Interviewer: The target is a prealbumin-like fold domain-containing protein from Planctomycetia, with this sequence: MTQNNSQQYRLIDAEGVELAHADTIAYFKGVAADLKPGRYTIQEVVADSLGHAHEVRNWGSVTHLADGAIVLHEDDPTT

The starting design is a 77-residue minibinder: HLVYELEYRESRSLVEAASPAQLNRAALRFAREVAREDAGPGYLDVRVRPLRTYREGDRYVMTFRITYLAIVARPAQ

This is the structural model for those sequences.
């Protein structure tokens, strides 16, 4: 059986707790709208076919602003 | 003894809101937060540069660039 890796994203809070995971970044707009106002980190995760993470890196953030706006922000890839 | 220099910074974001006015306010507020987190009080000329604006259901969406100048301290040579 050939190994297959999948790319997913996870949303974490300031304490590092996973709040959600998804195949697409856009999914986190809806998730953040249901969370308390704040800035939440999005990490890119590559997992094997058993769901074990192989690689994790920061992609950016989703922010729920106090006035209700949602912002997706991609970190500068050169840092 | 420190010397201060200006460095250009940019990044990309997407904002979603209930109205075009809210998009613009939220984008600028967020851009200032990005600059502040990166450079502390040492930034200037924060700008939001809209790229695309469109509707998604009953919400407005804008993709944009954030640009600013960061003040960076370096040891004198």
């Amino acid at each position: 059986m050939t190994q297959n890796n999948s790319q997913q994203y996870r949303l974490i809070d300031a304490e590092g707790v996973e709040l959600a995971h998804a195949d697409t970044i856009a999914y986190f707009k809806g998730v953040a709208a249901d969370l308390k106002p704040g800035r939440y980190t999005i990490q890119e995760v590559v997992a094997d076919s058993l769901g074990h993470a192989h690689e994790v890196r920061n992609w950016g953030s989703v922010t729920h602003l106090a006035d209700g706006a949602i912002v997706l922000h991609e970190d500068d890839p050169t840092t | 003894h420190l010397v201060y220099e200006l460095e250009y910074r940019e990044s990309r974001s997407l904002v979603e809101a209930a109205s075009p006015a809210q998009l613009n306010r939220a984008a600028l507020r967020f851009a200032r937060e990005v600059a502040r987190e990166d450079a502390g009080p040492g930034y200037l000329d924060v700008r939001v540069r809209p790229l695309r604006t469109y509707r998604e259901g009953d919400r407005y969406v804008m993709t944009f660039r954030i640009t600013y100048l960061a003040i960076v301290a370096r040891p004198a040579q």

How does it sit on the target?

Designer: Every structure and binding outcome here is a computed prediction, with nothing measured experimentally. The binder's first strand pairs with a target strand, R12, L14 and E16 making backbone hydrogen bonds to the target's E74, L72 and I70. On the binder's first helix, F30 lies against the target's R39, T63, V71 and H73, while Q22 reaches its D67. Binder E16 and E56 form salt bridges with target K29, and binder E37 forms one with target R39.

Interviewer: The first step makes two swaps in the binder, E16→M and G42→N. E16 pairs with target K29, while G42 sits in a loop without lasting target contact. Do they improve binding, or are they a liability?

Designer: They improve predicted binding, and this becomes the parent sequence, on which further swaps are made. M16 gives up the salt bridge but keeps the backbone bond and rests against target K29 and I70. Binder F30 loses touch with target R39. The added nonpolar contact may help, though neither swap is tested alone.

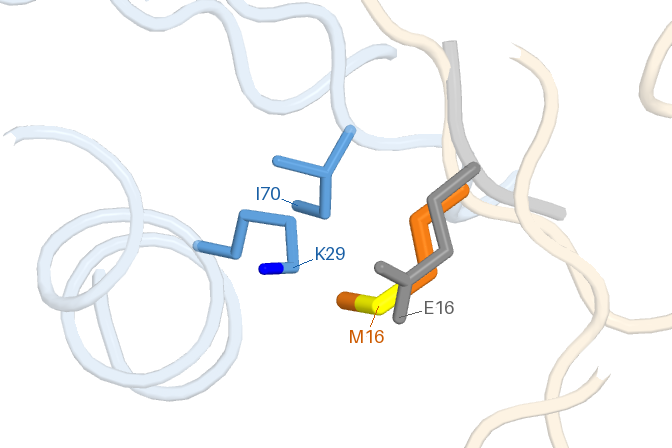
E16→M beside target K29 and I70, with the old side chain gray, the new one orange and target residues blue. Here and below, any dashes link polar atoms that lie close in one sampled model; a bond that most other predictions lack is treated as absent in the text.

Interviewer: Binder L14 lies against target K29 and L72. What is the impact of L14→F?

Designer: Predicted binding strength decreases sharply. No reliable pose emerges, so I can only infer that the ring is too bulky for leucine's place.

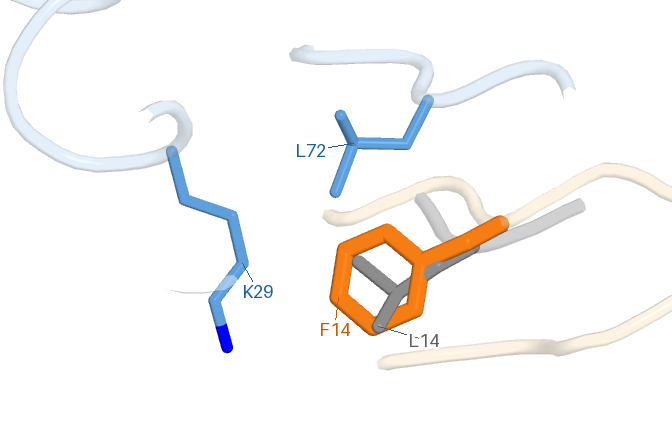
L14→F with target K29 and L72.

Interviewer: Binder Q22 hydrogen-bonds to the backbone of target D67, and E37 pairs with target R39. What happens with Q22→N and E37→L?

Designer: Binding is expected to go down. N22 makes no lasting contact and L37 only grazes R39, although binder R29 gains a salt bridge to D67. Shorter reach, lost charge or both could be responsible.

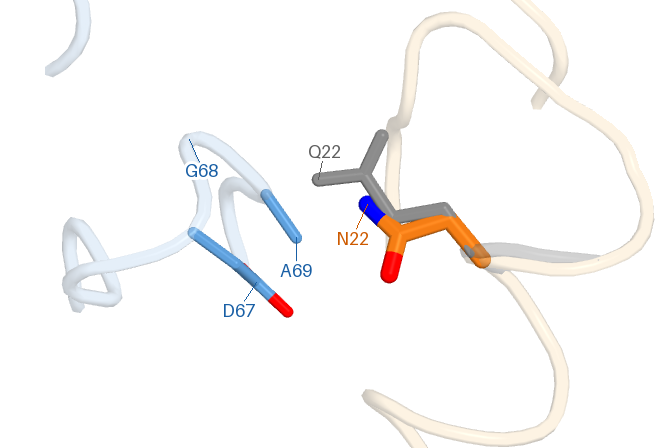
Q22→N with target D67, G68 and A69.

Interviewer: V15, in the binder's pairing strand, touches target V71. Is binding worse or better with V15→P?

Designer: Far worse in the prediction, with no dependable placement on the target. Proline lacks a backbone NH and restricts the chain, so it probably distorts the strand.

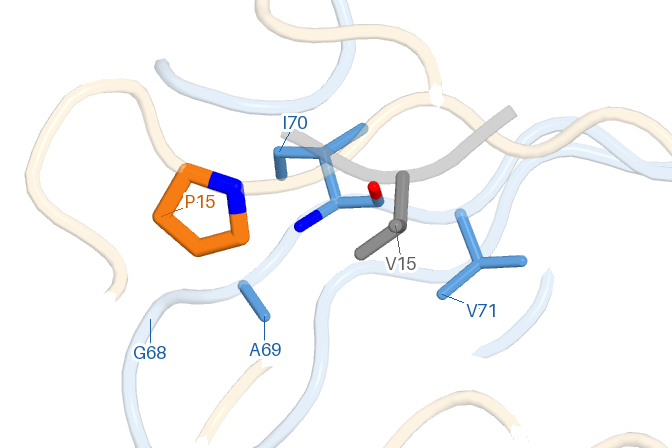
V15→P laid onto the parent's pose, with target G68 through V71.

Interviewer: Is V15→M, at that same contact with target V71, worse than the parent sequence?

Designer: No, it is predicted to be about equivalent, and valine stays. M15 touches target A69 as well as V71, and binder Q22 gains a hydrogen bond to target D67. There seems to be room for a longer side chain, without clear benefit.

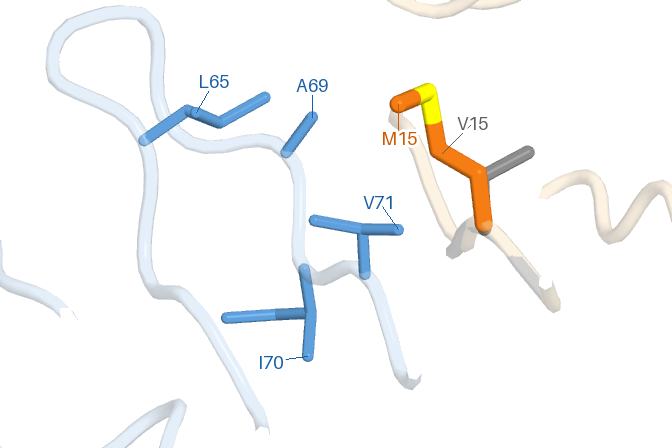
V15→M with target L65, A69, I70 and V71.

Interviewer: Binder F30 rests on target V71 and H73, while R59, in the binder's third strand, has no stable contact. Are F30→P and R59→I an improvement or a liability?

Designer: A large predicted liability, leaving the pose uncertain. Proline removes the ring and may break the helix, though R59→I could contribute.

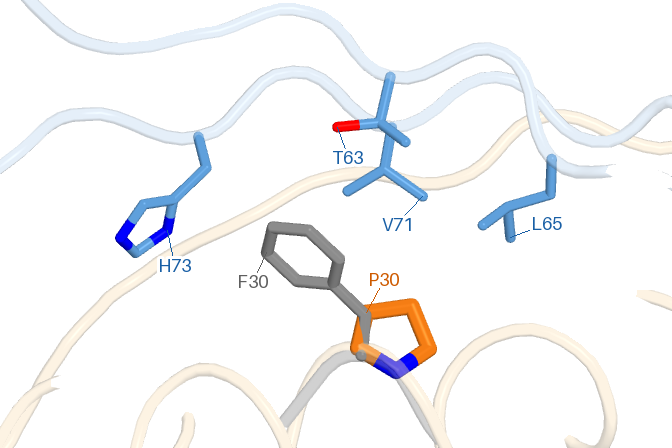
F30→P laid onto the parent's pose, with target T63, L65, V71 and H73.

Interviewer: Binder S11 just brushes target H73 and E74. What is the impact of S11→V together with F30→Y, at the ring touching V71 and H73?

Designer: Computed binding strength decreases greatly. V11 touches H73, and Y30 keeps the ring's contacts while hydrogen-bonding to H73. But binder R12 loses its backbone bond to E74, and binder V34 loses H73. Either swap may disturb this end of the interface.

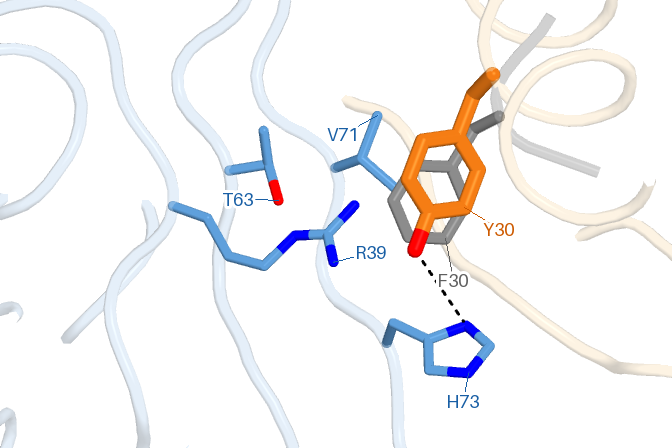
F30→Y with target R39, T63, V71 and H73.

Interviewer: V48, in the binder's second strand, has no lasting target contact. What happens with V48→A?

Designer: Predicted binding stays about the same, and the swap isn't kept. A48 makes no contact either, which likely explains it, although binder S13 now leans on target H73.

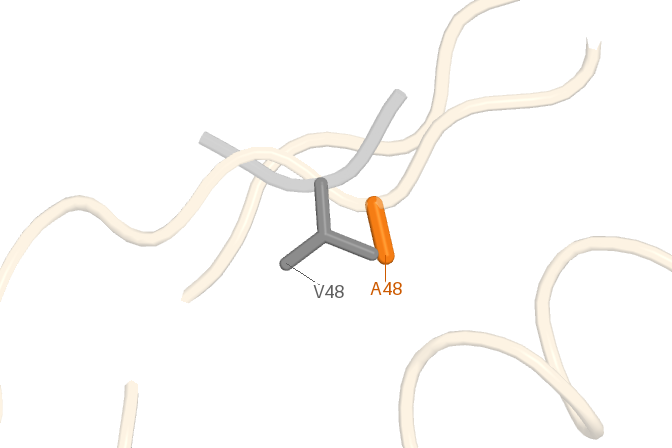
V48→A, with no target residue near enough to draw.

Interviewer: Binder E56 pairs with target K29, and I66, in the binder's third strand, skims target H73. Is binding worse or better with E56→D and I66→V?

Designer: Much worse, as modelled, and no trustworthy pose remains. Both side chains get shorter. Aspartate may fall short of K29 despite keeping the charge, but I can't separate the two effects.

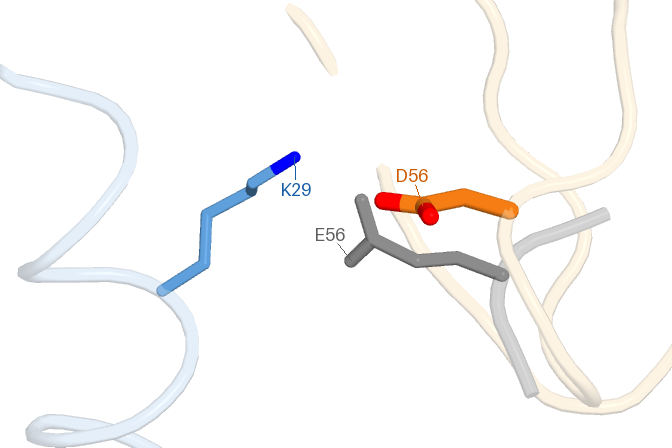
E56→D with target K29.

Interviewer: S13, in the binder's pairing strand, hydrogen-bonds to target H73. Is S13→N worse than the parent sequence?

Designer: No, it is predicted to be better, and N13 joins M16 and N42 in the parent sequence. Asparagine also hydrogen-bonds to H73. Its amide might offer better geometry, but the contacts alone don't explain the gain.

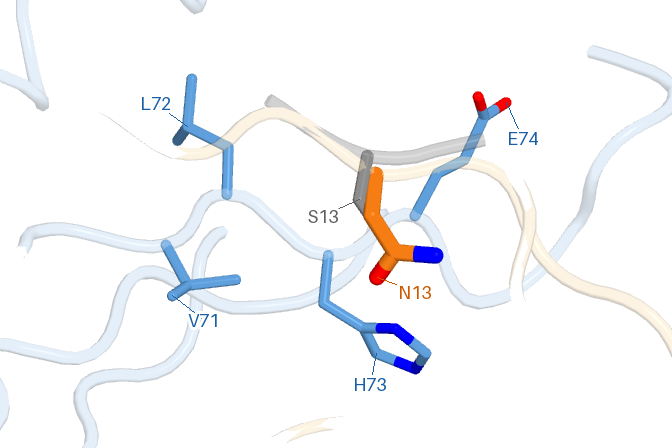
S13→N with target V71 through E74.

Interviewer: Binder A17 sits against target A69, and E56 still pairs with target K29. Do A17→S and E56→Y improve binding, or are they a liability?

Designer: They are a serious liability in the prediction. S17 still touches A69, but Y56 has no lasting contact, and binder Q22 loses its bond to the target's D67 backbone. I suspect the missing salt bridge, although the serine may share the blame.

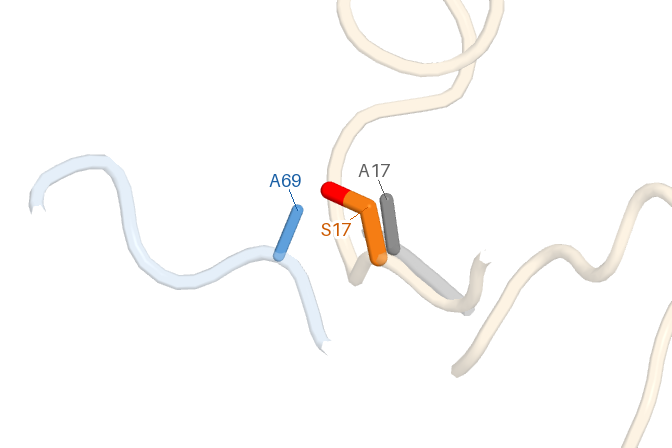
A17→S with target A69.

Interviewer: Binder M16 touches target K29 and I70, and F30 now covers target T63, V71 and H73. What is the impact of M16→E with F30→A?

Designer: Modelled binding strength decreases steeply, with no convincing pose. The starting design docks with glutamate at 16, so losing the large ring is the likelier main cause, though it isn't isolated.

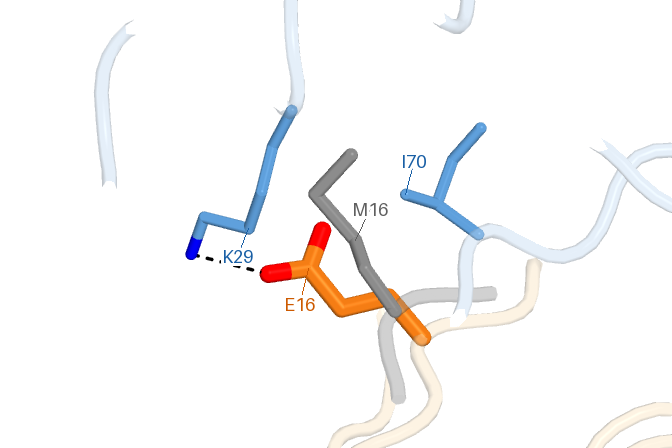
M16→E with target K29 and I70.

Interviewer: What happens with Q22→N and F30→T, which change the binder's link to target D67 and its cover over T63, V71 and H73?

Designer: Binding is expected to go down a long way. N22 loses D67 and T30 reaches only V71, while binder R29 picks up target L65. Both replacements are probably too small to span the original contacts.

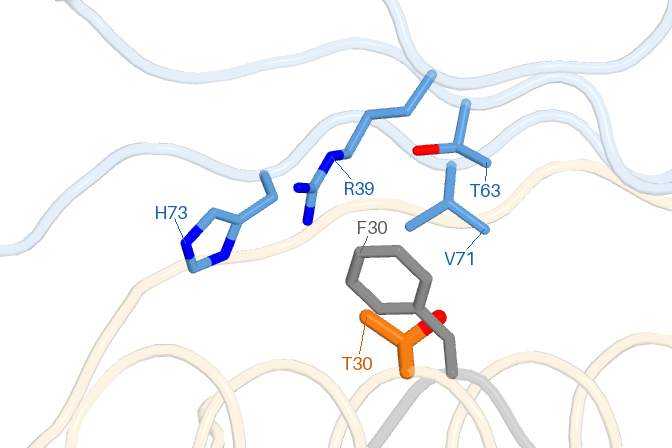
F30→T with target R39, T63, V71 and H73.

Interviewer: In the binder's first helix, P20 has no stable target contact and A26 lightly touches target L65 and A69. Is binding worse or better with P20→A and A26→L?

Designer: Predicted binding is far worse. L26 only grazes target L65, D67 and A69. Binder N13 gains contact with target H73, but binder A17 loses A69 and Q22 loses its bond to the D67 backbone. Leucine may wedge the helix away, or removing proline may alter how the helix begins.

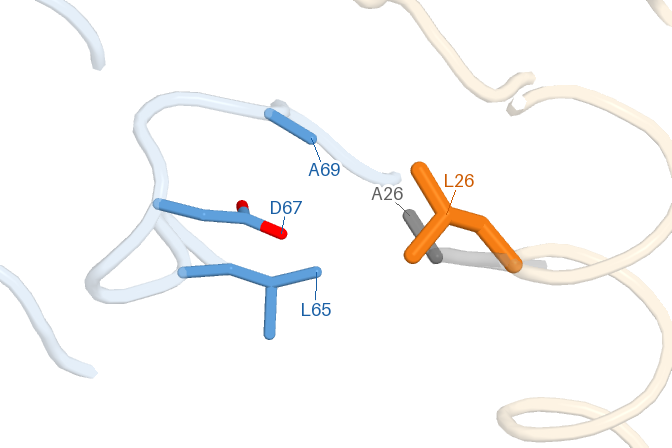
A26→L with target L65, D67 and A69.

Interviewer: Binder N13 bonds to target H73, and L14 touches target K29 and L72. Is N13→R with L14→F worse than the parent sequence?

Designer: Yes, it is predicted to be much worse, and its placement is unresolved. L14→F does similar damage alone and could account for this, so we learn little about arginine.

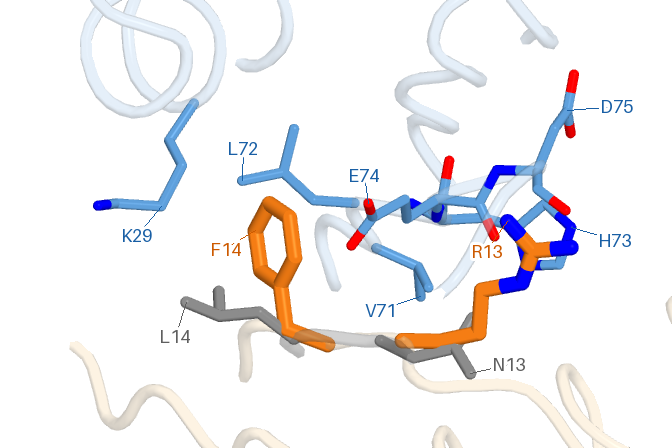
N13→R and L14→F laid onto the parent's pose, with target K29, L72 and H73 among the residues drawn.

Interviewer: Binder M16 meets target K29 and I70, and E37 pairs with target R39. Are M16→L and E37→Y an improvement or a liability?

Designer: A predicted liability. L16 keeps methionine's contacts, while Y37 lies against R39 without a salt bridge, and binder A17 loses target A69. The lost charge is a plausible cause, as in the step with E37→L, but both steps include another swap.

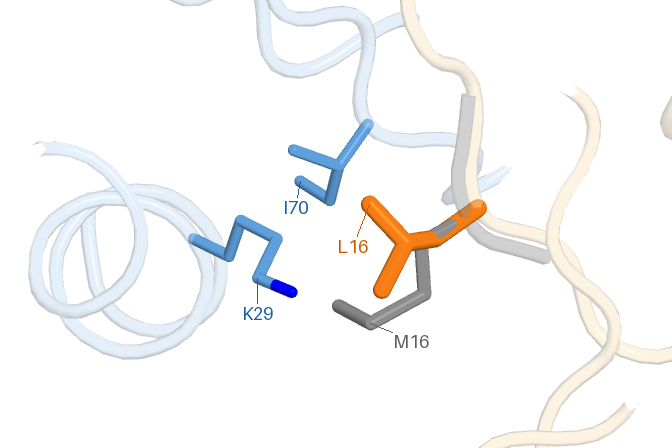
M16→L with target K29 and I70.

Interviewer: Binder Q22 rests against target D67 and bonds to its backbone. What is the impact of Q22→F?

Designer: Predicted binding strength decreases greatly. F22 makes no lasting target contact, and its ring cannot replace that hydrogen bond. Since asparagine also loses the contact, the site seems to need both polarity and reach.

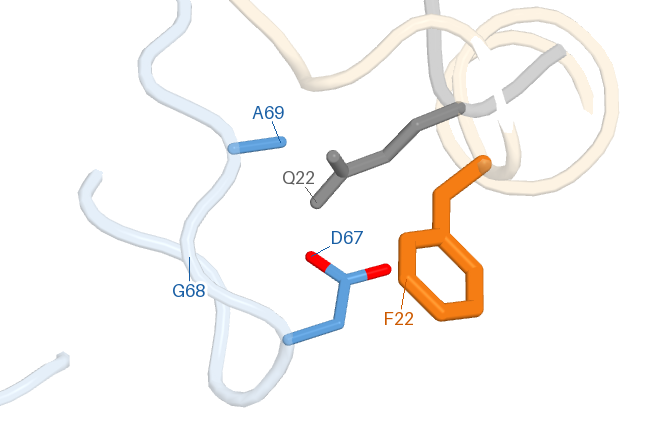
Q22→F with target D67, G68 and A69.

Interviewer: Which design comes out best overall?

Designer: The one carrying S13→N, E16→M and G42→N. It is predicted to bind far better than the start, with a confidently modelled interface: HLVYELEYRESRNLVMAASPAQLNRAALRFAREVAREDAGPNYLDVRVRPLRTYREGDRYVMTFRITYLAIVARPAQ

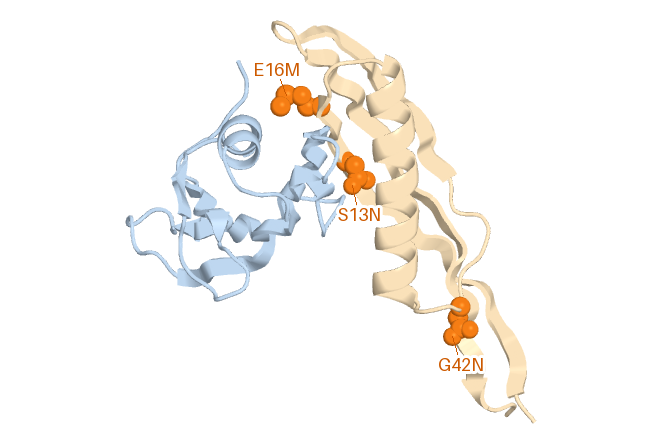
The final complex, with the target pale blue, the binder pale orange and side chains that differ from the start as orange spheres.

Interviewer: So what does this target want from a binder?

Designer: The predictions favor a regular strand whose positions 12, 14 and 16 pair with the backbone of target E74, L72 and I70. Along it, they favor asparagine at 13 for target H73, leucine at 14, and valine or methionine at 15 against target V71. Methionine at 16 looks useful against target K29 and I70, though its gain comes together with N42.

On the binder's helix, they favor glutamine at 22 reaching target D67, and phenylalanine at 30 over target T63, V71 and H73. Glutamates at 37 and 56 complement target R39 and K29. The evidence for 30, 37 and 56 comes from paired swaps, so it is less certain.

They argue against proline at 15 and phenylalanine at 14 or 22 and, more tentatively, against replacing F30, enlarging A26, or shortening E56 or removing either salt bridge. An added contact seems to be worth little when it costs the interface its existing hydrogen bonds.